# Redesigning a nanobody against ribosomal protein uL23

The surface this nanobody covers on uL23, a protein of the bacterial large ribosomal subunit, takes in the end of a helix, nearby strands and loops, and a stretch near the C-terminus. It offers greasy side chains alongside exposed backbone groups.

Target sequence: MITKERLLKTILLPHFSEKATLALENNNTYVFKVSLYATKPVVKAAIEHLFNVTVDGVRIVRLKPKQRLFKGIKGKKKAIKKAYVKLQAGQTIDLAGISA

Starting nanobody: QVQLQESGGGLEQPGGSLRLSCATSGVGYHINTTGWYRQAPGKQRELVATFANNGDIEYADFVEGRFTISRDNAKNTVYLQMNGLRPEDTAVYYCHAKALPLRRFELYDYWGQGTQVTVSS

Numbering runs sequentially along each chain, without an antibody scheme. All structures and binding outcomes here are computed, and none has been checked by experiment. Each variant makes its replacements in the working design, the best so far, and is compared with it.

## Histidine 30 to arginine, leucine 102 to tyrosine

Arg30 with Tyr102 is predicted to weaken binding. In CDR1, His30 hydrogen-bonds to the backbone of target Phe51 and Asp94, while Leu102 in CDR3 rests on target Gly97 and Ile98. The variant cannot be placed reliably, perhaps because arginine cannot reproduce the ring's compact bridge.

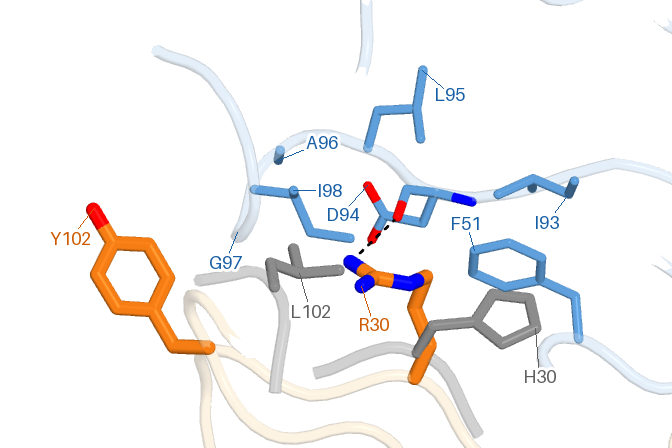
Arg30 and Tyr102 near target Phe51, Asp94 and Ile98, with old side chains gray, new ones orange and the target blue. Each close-up shows one of several predicted models, with close polar atoms joined by dashes; the description keeps to bonds found in a majority of the models.

## Asparagine 54 to glycine, phenylalanine 105 to tyrosine

For Gly54 with Tyr105, the computed verdict is detrimental, and no dependable pose emerges. Asn54 in CDR2 pairs backbones with target Asn52; Phe105 in CDR3 covers target Ile11, Leu13, Pro14, Leu50 and Phe51. Glycine may loosen its loop, or tyrosine may bury a hydroxyl among nonpolar neighbours.

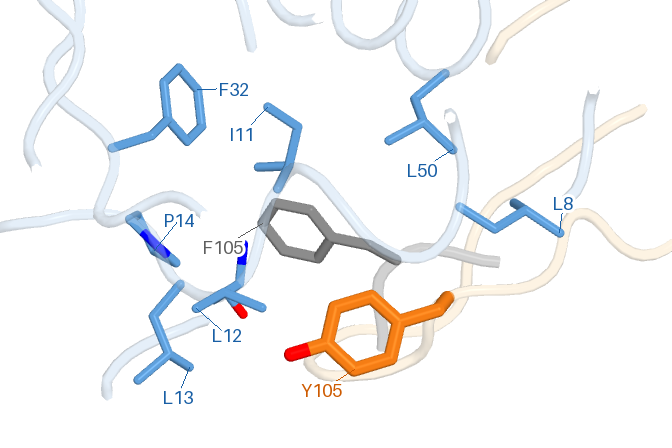
Tyr105 overlaid on the earlier pose near target Ile11, Pro14 and Leu50.

## Asparagine 53 to histidine, leucine 102 to methionine

His53 and Met102 render the binder more potent in the prediction. In CDR2, His53 still lies against target Asn52, but hydrogen-bonds to the backbone of target Thr92, where asparagine bonded to that of Phe51. Met102 only grazes target Pro14 and Ala96. Histidine's longer reach may explain the gain, though neither replacement is isolated. Both enter the working design.

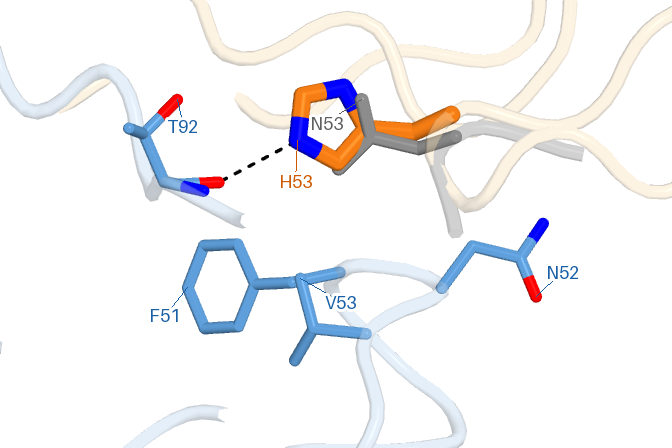
His53 near target Phe51, Asn52 and Thr92.

## Alanine 52 to arginine, histidine 53 to asparagine

Against the working design, Arg52 with Asn53 is predicted to be weaker, with an uncertain pose. Binder Ala52 only brushes target Asn52, but arginine may be too large there. The reversion also removes the histidine that reaches target Thr92.

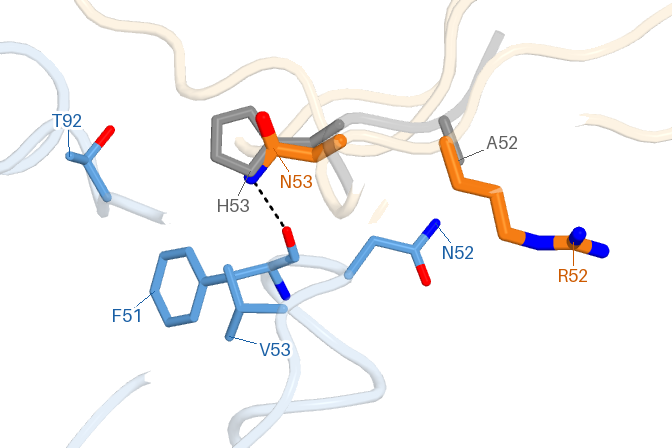
Arg52 and Asn53 near target Asn52 and Thr92.

## Glycine 28 to alanine, leucine 107 to alanine

If both alanines go in, the forecast is a large impairment, without a settled pose. Gly28 in CDR1 skims target Ala96, and Leu107 in CDR3 leans on target Leu50. An added methyl could restrict CDR1, while trimming leucine removes nonpolar surface.

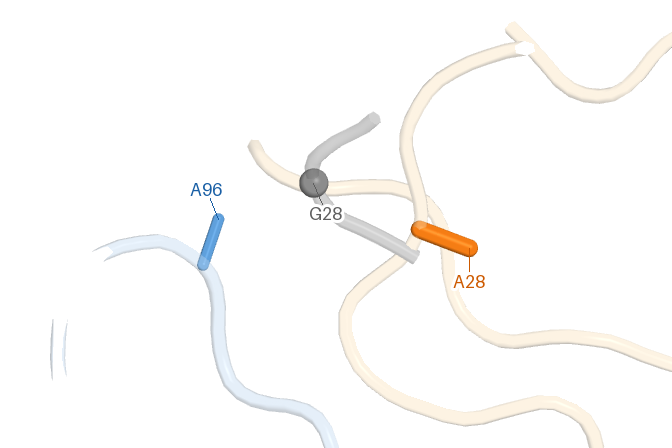
Ala28 overlaid on the earlier pose near target Ala96.

## Histidine 30 to serine, leucine 107 to alanine

Ser30 with Ala107 greatly weakens predicted binding and leaves the placement unclear. Serine is probably too short to bridge the target backbone or cover target Phe51 and Ile93 as His30 does. Ala107 appears in this loss and the last, so it could also be responsible.

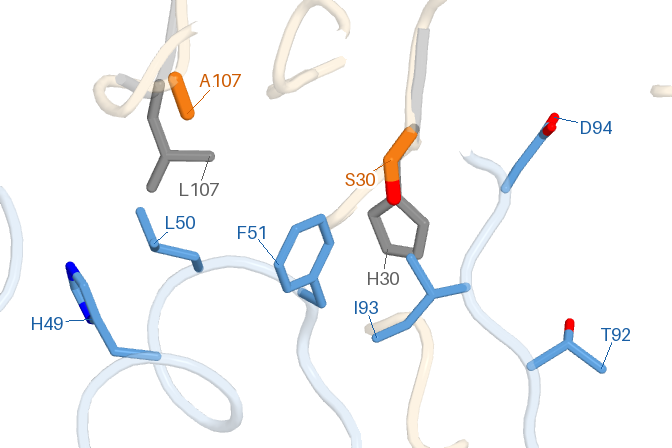
Ser30 and Ala107 overlaid on the earlier pose near target Leu50, Phe51 and Asp94.

## Tyrosine 29 to proline, asparagine 54 to leucine

The modelled verdict on Pro29 with Leu54 is strongly detrimental, with no trustworthy complex. Tyr29 hardly meets target Asp94, but proline could distort CDR1 beside His30. Leucine keeps the backbone groups that pair with target Asn52, yet may favor a different CDR2 turn.

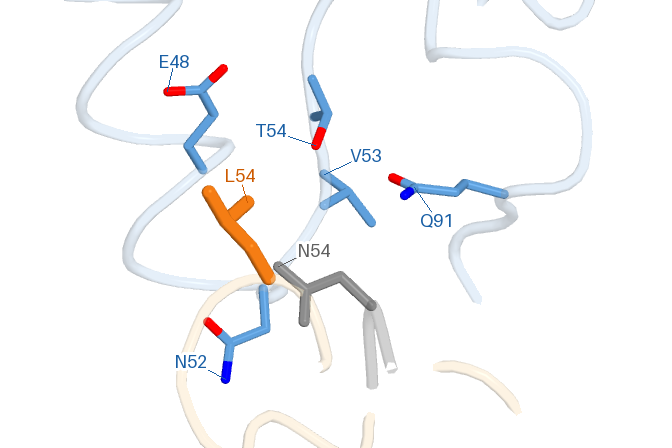
Leu54 overlaid on the earlier pose near target Asn52, Val53 and Gln91.

## Leucine 100 to valine, phenylalanine 105 to methionine

Val100 and Met105 make the binder far more potent in the model. In CDR3, Val100 keeps leucine's contacts with target Leu50 and Phe51. Met105 stays on target Ile11, Leu12 and Pro14, giving up phenylalanine's contacts with Leu13, Phe32, Leu50 and Phe51.

Contact therefore shrinks as the prediction improves. One inference is that slimmer nonpolar side chains let the loop seat more comfortably. Both are carried forward.

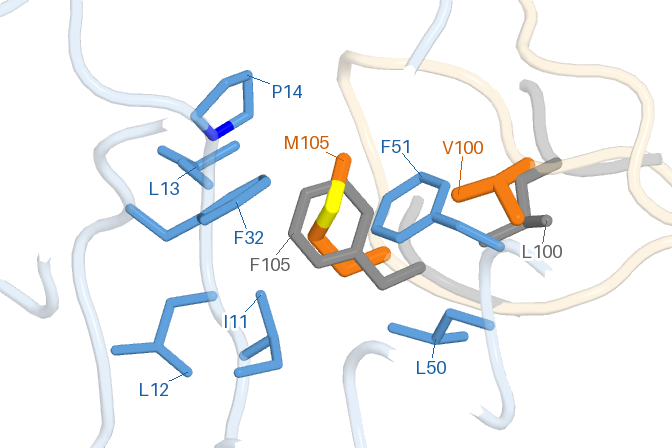
Val100 and Met105 near target Ile11, Pro14, Leu50 and Phe51.

## Asparagine 32 to leucine, arginine 103 to isoleucine

Next to the working design, Leu32 with Ile103 is computed to be much weaker, its pose unresolved. Asn32 in CDR1 hydrogen-bonds to target Asn52 and the backbone of target His49 and Leu50, apparently capping the helix. Leucine's side chain cannot do that. Arg103 in CDR3 only grazes target Leu13, making it the less obvious suspect.

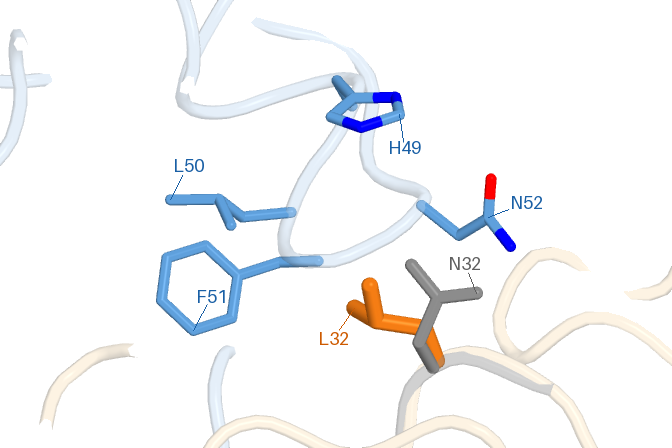
Leu32 overlaid on the earlier pose near target His49, Leu50 and Asn52.

## Histidine 53 to asparagine, valine 100 to phenylalanine

With Asn53 and Phe100, expect a large impairment; no reliable pose is found. The histidine bonding to target Thr92 is gone, and phenylalanine may crowd target Leu50 and Phe51, where valine fits.

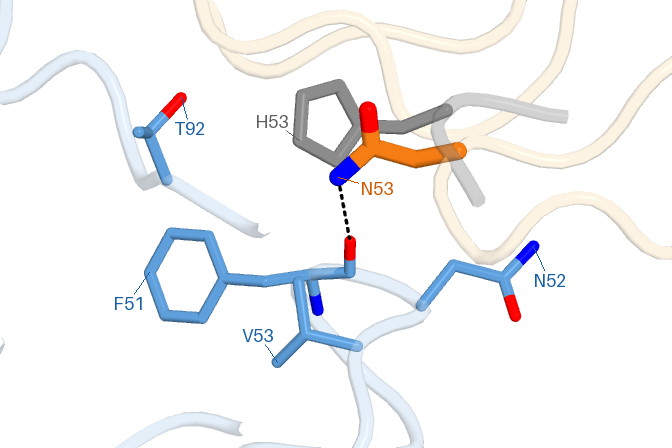
Asn53 near target Phe51, Asn52 and Thr92.

## Asparagine 32 to threonine, methionine 102 to glutamate

Thr32 with Glu102 sharply weakens modelled binding, leaving the pose in doubt. Threonine is polar but probably lacks the reach to cap the target helix. Met102 by now sits against target Pro14 and Ile98, an unpromising place for a charge.

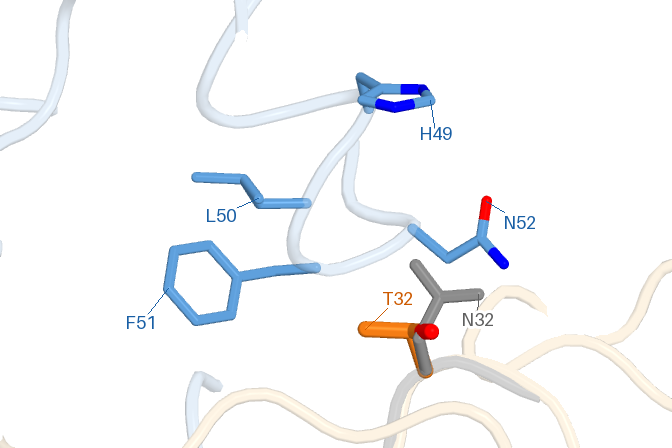
Thr32 overlaid on the earlier pose near target His49, Leu50 and Asn52.

## Asparagine 54 to tyrosine, arginine 103 to asparagine

Tyr54 with Asn103 is predicted to be highly detrimental and cannot be positioned with confidence. A bulky ring could disturb the backbone pairing with target Asn52. Arg103's faint contact with target Leu13 explains little, although both variants replacing it fare badly.

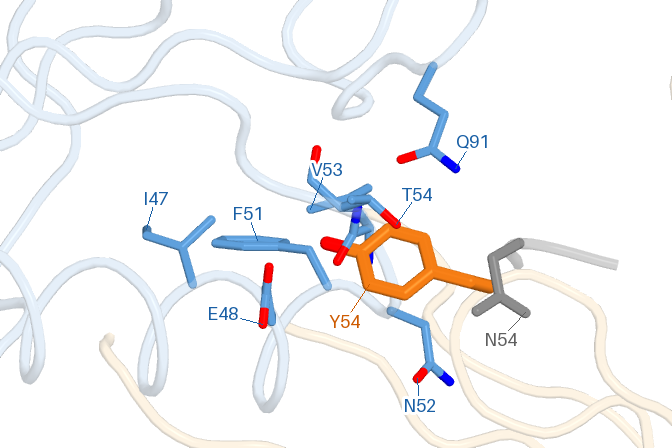
Tyr54 overlaid on the earlier pose near target Asn52, Val53 and Gln91.

## Asparagine 32 to phenylalanine, methionine 102 to glutamate

Phe32 and Glu102 leave the binder much less potent by prediction, again without a clear pose. Phenylalanine offers bulk but no side-chain hydrogen bonds to the target's helix end. Glutamate again faces a nonpolar patch, so the effects cannot be separated.

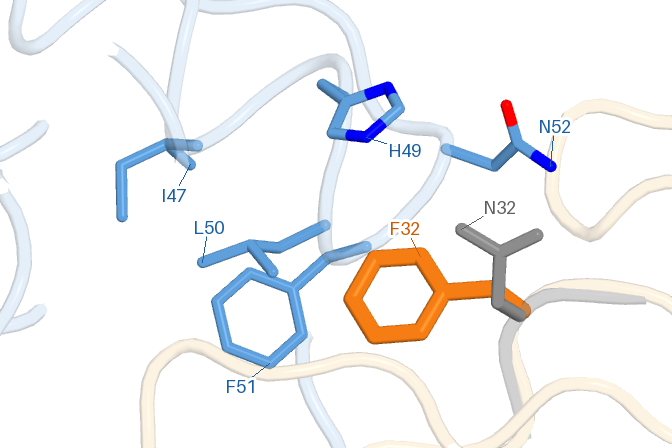
Binder Phe32 overlaid on the earlier pose near target His49, Leu50 and Asn52.

## Histidine 30 to phenylalanine, asparagine 54 to glutamate

Compared with the working design, Phe30 with Glu54 is modelled as far weaker, with no convincing arrangement. Phenylalanine keeps a ring but lacks the nitrogens that bond to target Phe51 and Asp94. Glutamate adds length and charge beside target Asn52, possibly upsetting the turn.

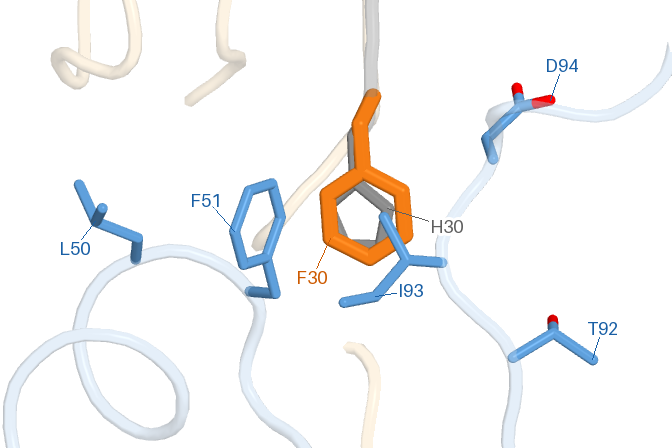
Phe30 overlaid on the earlier pose near target Phe51, Ile93 and Asp94.

## Proline 101 to asparagine, tyrosine 108 to histidine

If Asn101 and His108 are introduced, the predicted result is an improvement. Neither CDR3 position touches the target steadily, before or after. Elsewhere, Gly28 gains a backbone-to-backbone hydrogen bond with target Ala96, and Leu107 leaves target Leu50. The effect seems indirect, perhaps through loop shape. Both join the working design.

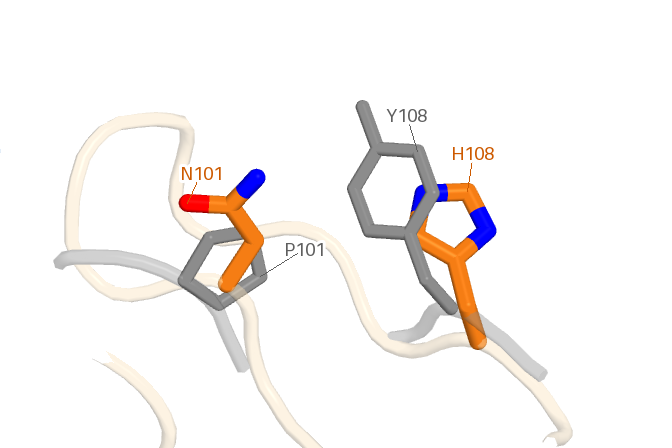
Asn101 and His108, with no target residue close enough to draw.

## Asparagine 32 to arginine, threonine 33 to isoleucine

Arg32 with Ile33 is expected to weaken binding greatly, and the pose becomes unreliable. Arginine can donate hydrogen bonds but is probably too long for the target's helix end. Isoleucine lacks the hydroxyl that presumably links Thr33 in CDR1 to target Asn52.

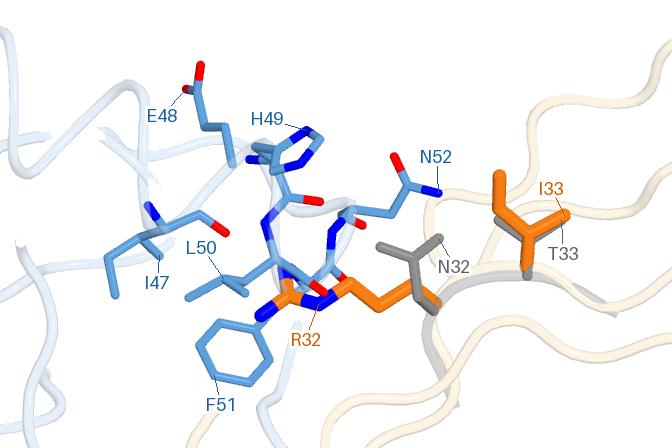
Arg32 and Ile33 overlaid on the earlier pose near target His49, Leu50 and Asn52.

## Tyrosine 29 to arginine, valine 100 to leucine

For Arg29 with Leu100, the computed verdict is very detrimental, with no firm placement. Tyr29 makes only glancing contact with target Asp94, and leucine previously sat on target Leu50 and Phe51 as valine does. The contacts do not explain this loss.

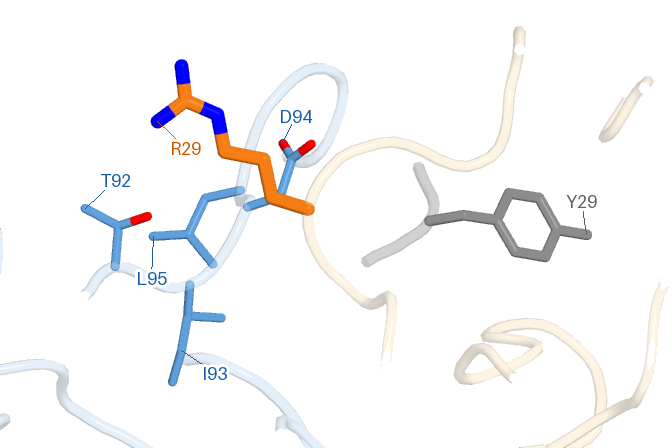
Arg29 overlaid on the earlier pose near target Ile93 and Asp94.

## Threonine 33 to tyrosine, asparagine 54 to glutamine

Tyr33 and Gln54 render the binder less potent in the prediction, though it retains a pose. Both positions lose their hydrogen bonds to target Asn52. Tyr33 makes no lasting contact, while Gln54 rests on target Gln91 and bonds to the backbone of Thr92.

Binder Gly28, His30 and Asn32 also lose bonds to target Ala96, Phe51 and His49, respectively. New contacts, including Met105 on target Phe32, apparently fail to compensate.

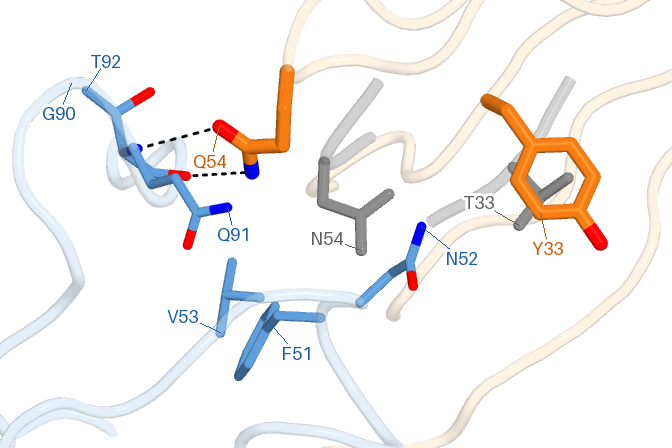
Tyr33 and Gln54 near target Asn52, Gln91 and Thr92.

## What this target wants from a binder

The best design carries His53, Val100, Asn101, Met102, Met105 and His108. It has a confidently modelled interface and is predicted to bind far better than the starting nanobody.

Final nanobody: QVQLQESGGGLEQPGGSLRLSCATSGVGYHINTTGWYRQAPGKQRELVATFAHNGDIEYADFVEGRFTISRDNAKNTVYLQMNGLRPEDTAVYYCHAKAVNMRRMELHDYWGQGTQVTVSS

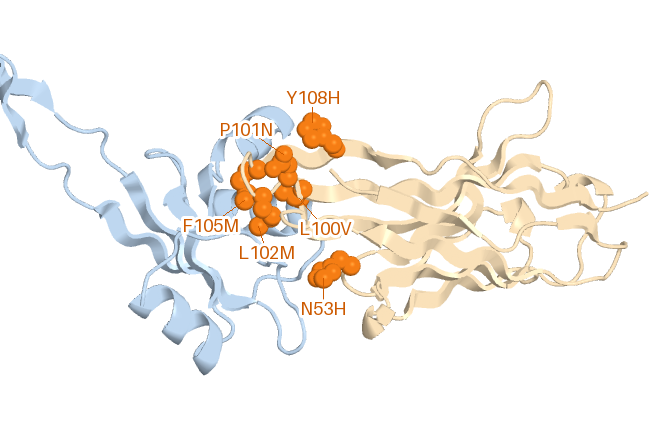
The final complex, with the target pale blue, the binder pale orange and changed side chains as orange spheres.

The predictions favor compact polar side chains around the target's helix end. Binder His30 bridges the backbone of target Phe51 and Asp94, Asn32 caps the helix, and Thr33 and Asn54 hold target Asn52. His53 reaches target Thr92, and Gly28 pairs with target Ala96.

In CDR3 they favor modest or flexible nonpolar side chains: Val100 on target Leu50 and Phe51, Met102 on Phe51 and Ile98, and Met105 on Ile11, Leu12 and Pro14. Binder Arg103 ends up against target Ile98, bonding to the backbone of Gly97.

Because replacements came in pairs, individual preferences remain inferences. Still, the predictions argue against replacing binder His30, Asn32, Thr33 or Asn54, putting aromatic bulk at 100, or placing a negative charge at 102.